Designing a small helical binder for a HEAT repeat protein

The site on this target, a HEAT repeat domain-containing protein from Planctomycetia, poses a mixed chemical problem. Hydrophobic side chains lie beside several carboxylates and a few lysines, so a binder has to cover a greasy surface without stranding the charges around it. Every structure and every conclusion about binding here is computed, and none is measured.

The target sequence is: MHAEEKLALLLETVCDDCQEWRDVFGLKCLRLFDDVGPTAVRAVAELMASTAENAAKLHGSFLLAHSHQPEAARALTDILDVRQDDEVLEQIFEDSTDSPTMRTHAPFIARARDLSQRWSNSSLDDFLRSLGAAAG

The starting design, a 70-residue minibinder, is: SSLSDFSPEELKKLSAKGKVYAFFRERVRREAAEGGPMTAAEILEREVLMASVIDPDFDPDLFRRYVAAQ

In silico complex, binder last:
Amino acid sequence: MHAEEKLALLLETVCDDCQEWRDVFGLKCLRLFDDVGPTAVRAVAELMASTAENAAKLHGSFLLAHSHQPEAARALTDILDVRQDDEVLEQIFEDSTDSPTMRTHAPFIARARDLSQRWSNSSLDDFLRSLGAAAG
Amino acid sequence: SSLSDFSPEELKKLSAKGKVYAFFRERVRREAAEGGPMTAAEILEREVLMASVIDPDFDPDLFRRYVAAQ
């Protein structure tokens, strides 16, 4: 399958509102996402910056947070500058807590600490606490 | 019955990959309705191609046999 077709298939699957998306598609989509490369990172980041349905943004959070691509960590950091529903922010910090990459990405950590001064949220607090465990 | 042609291991694989296959079956059917007539063989090959791209553990020959048995 051509790279452009792989990207289209990936985006269609990300936009599906299946309640079991992470169990059915999560790791499968992540493998394809990393195979397509930086073009996929840009496309998912654009989706998350748009007025797309929150379900698609929750799936985008999983891909960006767990990707091996350095562009993905930067993209997820930039998404914190875009107005997001609390549900999406919560998912970003939950996914980032499970990501060694995001727990060591200084720009993201700086944005998380700044946000914690003006937003009270358990997912954000859990993420910040996880950084202390990693330092130990 | 058509399911008697499948081993317990094959039935387990069919069950485990059923949601992936069902997703692409629905997508291909929408494409066929919008883009003009497709044969049953063309529909099936498109379905298993898309599932195989997303899921490297997807067994297209197993699903070809399953669809043929229905």

From the binder's first helix, V20, F23 and F24 lie against the target, while K19 pairs with target E20, and R27 and R30 with target E12. The second helix puts L49, M50 and V53 over the target's M1 and L9, and binder I54 and D55 meet target K28. Each round makes one swap in the incumbent, the best design so far. Swapped positions always belong to the binder.

Round 1 tries M50→R in the second helix, where the methionine rests on target L9. What follows for predicted binding is enhancement, and the arginine is carried forward. It still touches L9, but also lies along target E12, forms salt bridges with E12 and D16, and hydrogen-bonds to T13. Nearby, binder F24 trades target L9 for F25. Arginine probably suits this spot because its aliphatic stem covers the leucine while its charged tip reaches the acids.

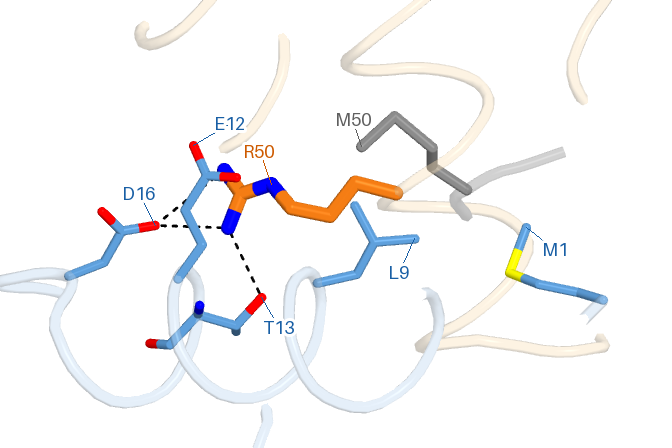
M50→R beside target L9, E12, T13 and D16, with the old side chain gray, the new one orange and target residues blue. The close-ups each come from a single predicted structure, whose polar contacts are dashed; the discussion ignores those that don't recur across predictions.

Round 2 puts R50→N in place of that arginine and its links to target L9, E12, T13 and D16. Against the incumbent, the variant loses heavily on predicted affinity. The binder shifts, and the asparagine touches only target M1 and L9. It is presumably too short, as well as uncharged, to engage the acids.

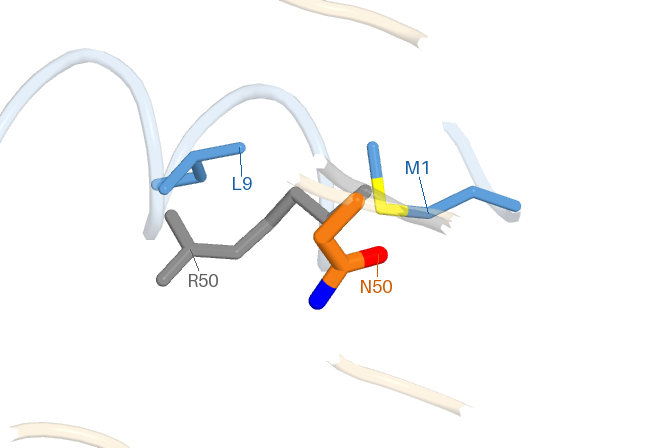
R50→N near target M1 and L9, with the old binder laid onto the new pose.

Round 3 tests R50→I, a branched hydrocarbon where arginine spans the target's leucine and acids. The swap sharply lowers predicted affinity. Isoleucine keeps contact with target L9 and E12, but makes no salt bridge or hydrogen bond, so covering the surface seems insufficient.

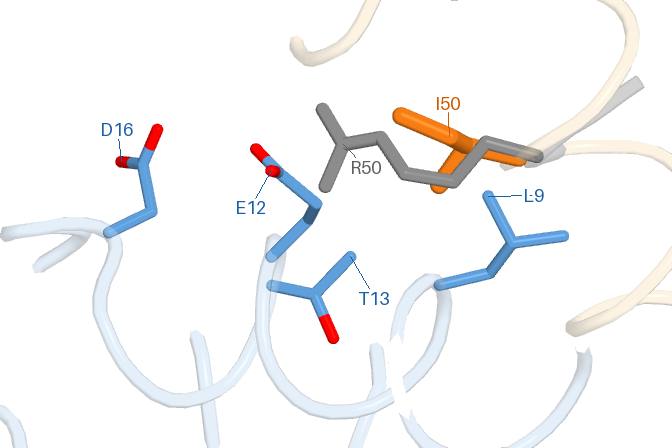
R50→I with target L9, E12, T13 and D16.

Round 4 moves to the first helix with F24→I, where the ring leans on target F25. The swap is expected to leave a weaker binder. Isoleucine finds no lasting partner, and binder V20 loses touch with target K28. A shorter, branched side chain probably cannot reach what the ring does.

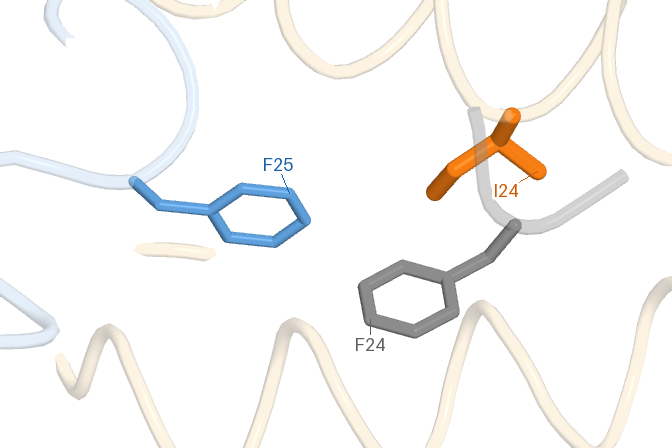
F24→I next to target F25.

In round 5 the binder is changed by R46→M, at a second-helix arginine that pairs with target E12. The predicted result is impaired binding. Methionine makes no persistent contact, and binder F24 slips from target F25 back to L9. Losing a positive charge beside E12 is the likely cost.

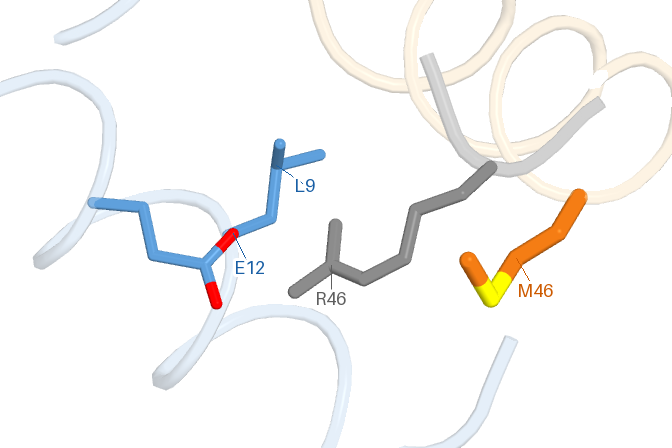
R46→M near target L9 and E12.

Round 6 cuts the same partner of target E12 back to a methyl group with R46→A. This variant loses to the incumbent on computed affinity. Alanine holds no target contact, the pose moves, and binder R27 parts from target D16. With both a long and a short neutral residue falling behind, charge looks like what position 46 contributes.

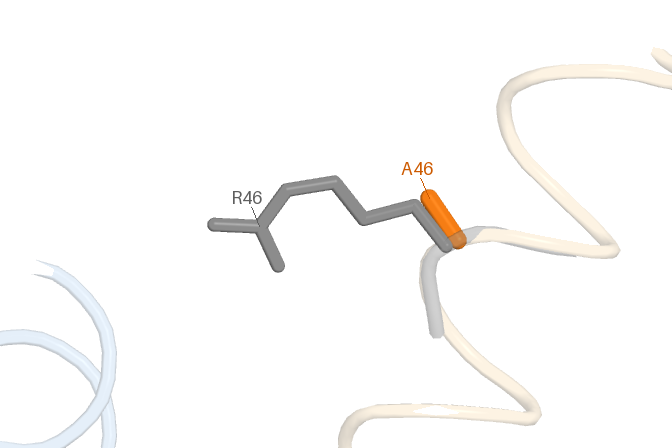
R46→A, with the old binder laid onto the new pose and no target residue close enough to draw.

Round 7 offers R50→Q, an amide in place of the group that bridges target E12 and D16. Here the swap greatly lowers predicted affinity. No reliable placement of the binder emerges, so there are no new contacts to read, though the missing charge is a reasonable suspect.

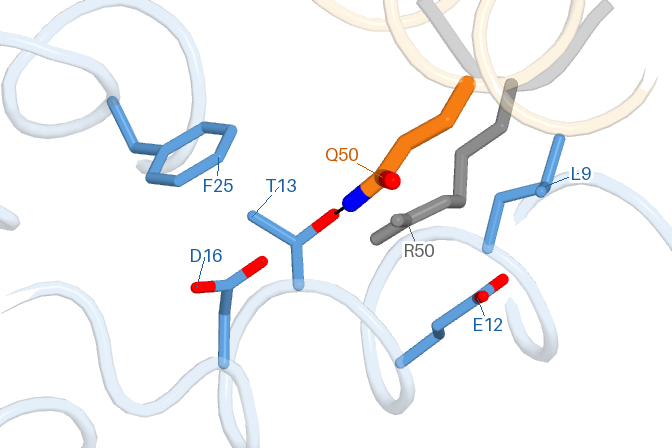
R50→Q with target L9, E12, T13, D16 and F25.

Round 8 makes P56→G in the loop after the second helix, where proline touches target R31. The swap is predicted to leave a much weaker binder, and the model cannot settle on a pose. Glycine frees a backbone that proline restrains, which may loosen the neighbouring I54 and D55 as well as giving up the contact.

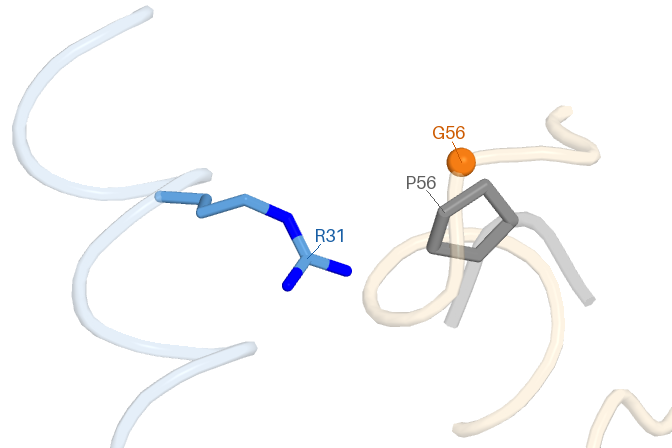
P56→G beside target R31.

Round 9 brings I54→M at the end of the second helix. The isoleucine sits among target T13, F25 and C29, with its backbone hydrogen-bonded to R31. What follows is a severe impairment of predicted binding. Methionine touches target T13, K28 and C29, but the F25 and R31 contacts go, and binder R50 loses its hydrogen bond to T13. A longer, more flexible chain may fit this recess poorly and disturb its neighbours.

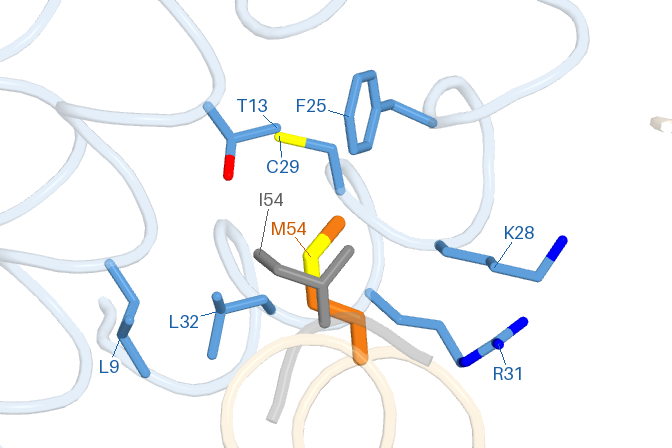
I54→M among target L9, T13, F25, K28, C29, R31 and L32.

Round 10 reverses a first-helix charge with E34→R, at a glutamate with no stable target contact. The variant wins on predicted affinity and becomes the incumbent. The arginine has no stable partner either, so contacts do not explain the gain. A more positive binder may simply suit this acidic target at a distance.

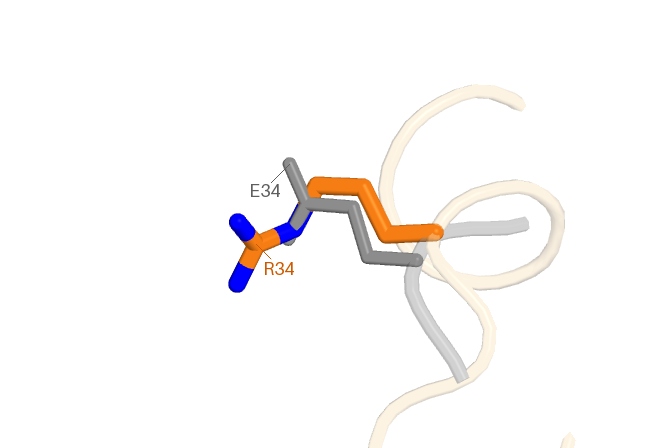
E34→R, with no target residue close enough to draw.

Round 11 tries I54→T, where the isoleucine in the current model nestles against target T13, K28 and C29. The swap sharply lowers computed affinity, and no trustworthy pose is found. Threonine keeps the branching but is smaller and polar. Taken with methionine, this suggests that the recess wants both isoleucine's shape and its hydrophobicity.

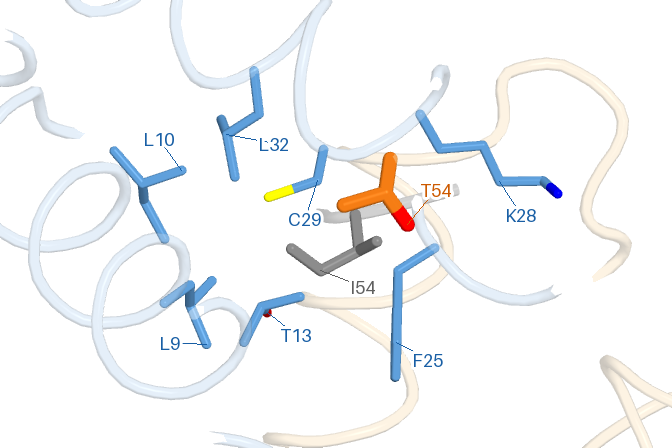
I54→T among target L9, L10, T13, F25, K28, C29 and L32.

Round 12 makes E47→K in the second helix, where the glutamate has sat close to the like charge of target E12 since round 1. Swapping in lysine is expected to leave a stronger binder, and it joins R50 and R34 in the incumbent. It forms no steady contact, so the gain probably reflects relief of repulsion and a friendlier local charge.

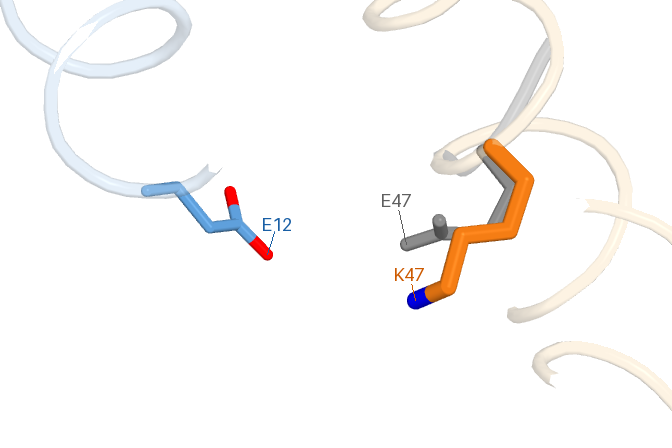
E47→K near target E12.

Round 13 repeats R50→Q, now with R34 and K47 present and the arginine still tied to target L9, E12, T13 and D16. Predicted binding is impaired, though the loss is more moderate than in round 7. Glutamine keeps the L9 and E12 contacts and the hydrogen bond to T13, while binder K47 pairs with E12. That lysine may partly compensate, but the bridge from position 50 to D16 is gone.

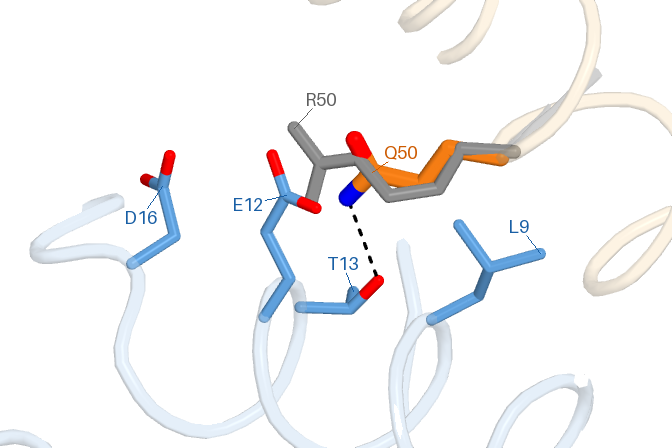
R50→Q with target L9, E12, T13 and D16.

Round 14 tests R27→E, at a first-helix arginine now paired with target D16. Against the incumbent, it loses on modelled affinity. The glutamate sits close to D16, presumably turning attraction into repulsion, and binder L49 comes off target M1.

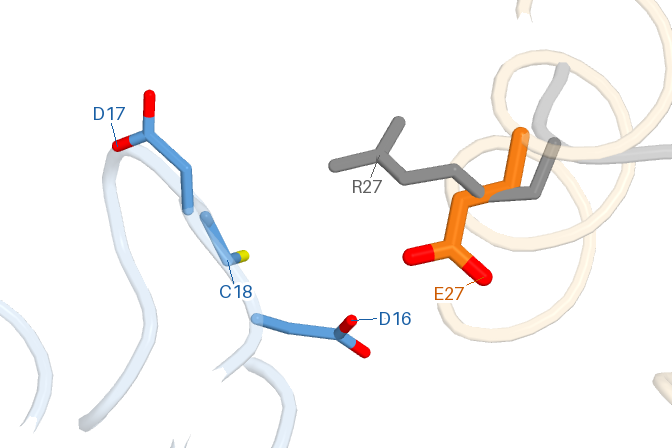
R27→E beside target D16, D17 and C18.

Round 15 introduces R50→D, a short acid where arginine meets target E12 and D16. This lowers predicted affinity by a wide margin. The binder shifts, aspartate touches only target L9, and binder R27 takes up E12. The side chain appears to have neither the reach nor the charge for this patch.

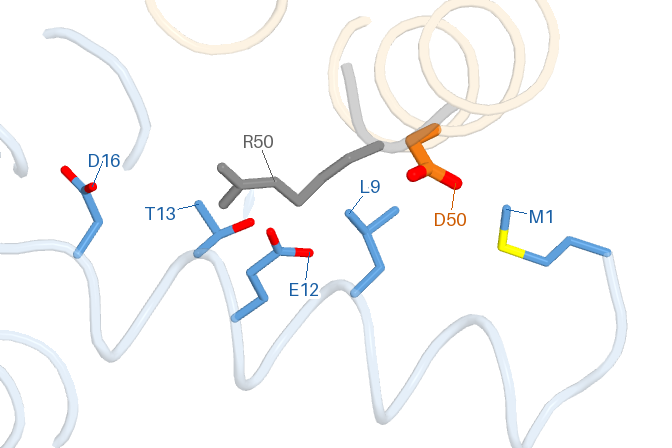
R50→D with target M1, L9, E12, T13 and D16.

Round 16 uses the longer acid, R50→E, in place of the same salt bridges. The swap is predicted to leave a far weaker binder. Again the pose moves, and glutamate rests on target L9 with its charge close to E12. Extra length apparently cannot make up for like charges facing each other.

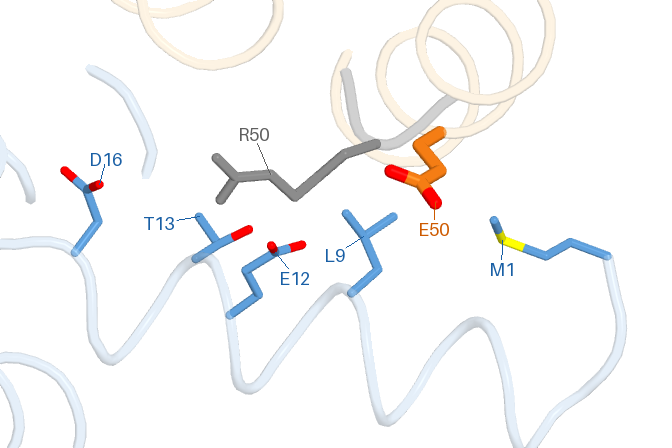
R50→E with target M1, L9, E12, T13 and D16.

In round 17 the binder is changed by V20→I, at a first-helix valine lying against target K28. There is essentially no net effect on predicted binding, and the incumbent stays. Isoleucine keeps K28 and adds target F25, while binder I54 loses target C29. There seems to be room for the extra carbon, but little to gain from it.

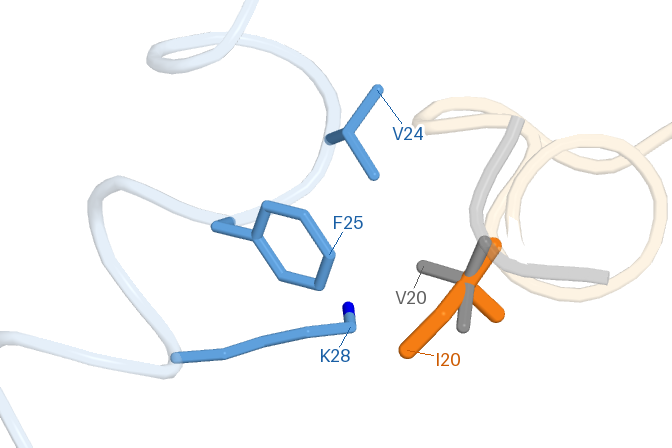
V20→I beside target V24, F25 and K28.

Round 18 tries F24→L, at the ring that meets target F25. The variant loses badly on predicted affinity and yields no dependable pose. Since isoleucine also fell short, the position probably needs an aromatic ring's size or flat face, although contacts cannot say why leucine costs more.

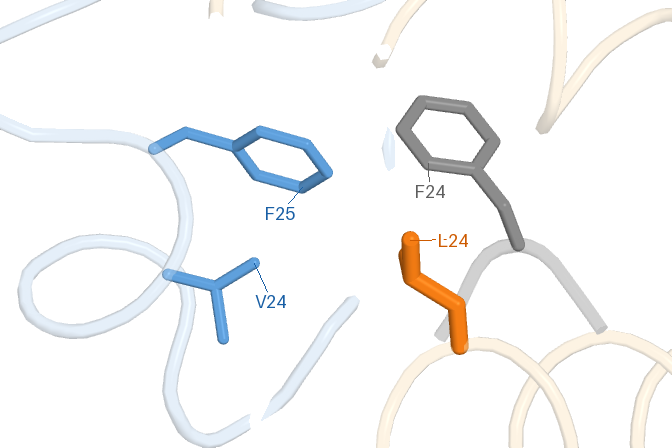
F24→L near target V24 and F25.

Round 19 makes R50→L, exchanging the arginine's network with target L9, E12, T13 and D16 for a plain hydrocarbon. The swap strongly lowers computed affinity. Leucine touches L9 and E12 but makes none of the polar links, and although binder K47 pairs with E12, that does not rescue it. As with isoleucine, hydrophobic contact seems to do only part of the job.

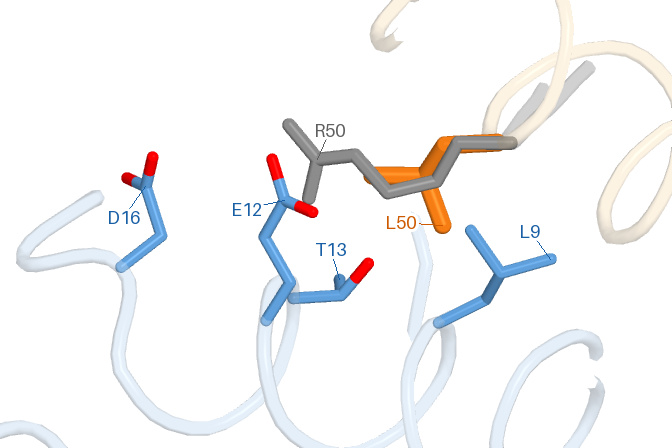
R50→L with target L9, E12, T13 and D16.

The best design overall carries E34→R + E47→K + M50→R. It is predicted to bind far better than the start, and its interface is modelled with confidence.

Its sequence is: SSLSDFSPEELKKLSAKGKVYAFFRERVRREAARGGPMTAAEILERKVLRASVIDPDFDPDLFRRYVAAQ

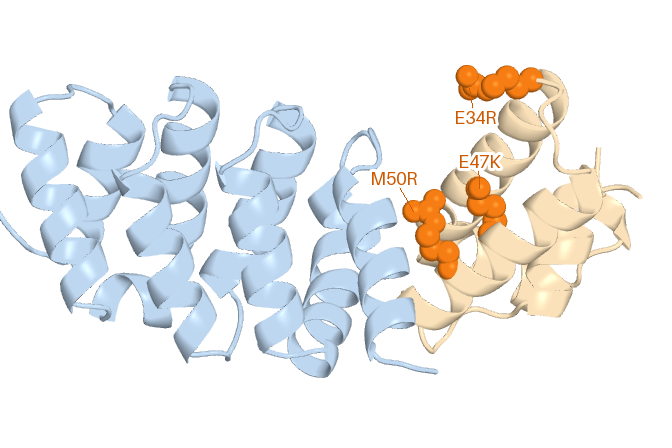
The final complex, with the target pale blue, the binder pale orange and the side chains that differ from the start as orange spheres.

For this target, the predictions favor positive charge facing the acids around a closely fitted hydrophobic centre. Binder position 50 prefers arginine, which lies across target L9 and reaches E12, T13 and D16, and every neutral or acidic alternative tried does worse. Arginines at binder 27 and 46 support it, and basic residues beat glutamate at 34 and 47 even without steady contacts.

The predictions also favor phenylalanine at binder 24 against target F25, isoleucine at 54 in the recess by target T13, F25, K28 and C29, and proline at 56. Position 20 accepts valine or isoleucine. Binder K19, F23, L49, V53 and D55 complete the modelled interface, but their preferences are untested. The things to avoid are acids near target E12 and D16, smaller aliphatic residues at 24, a flexible or polar substitute at 54, and glycine at 56.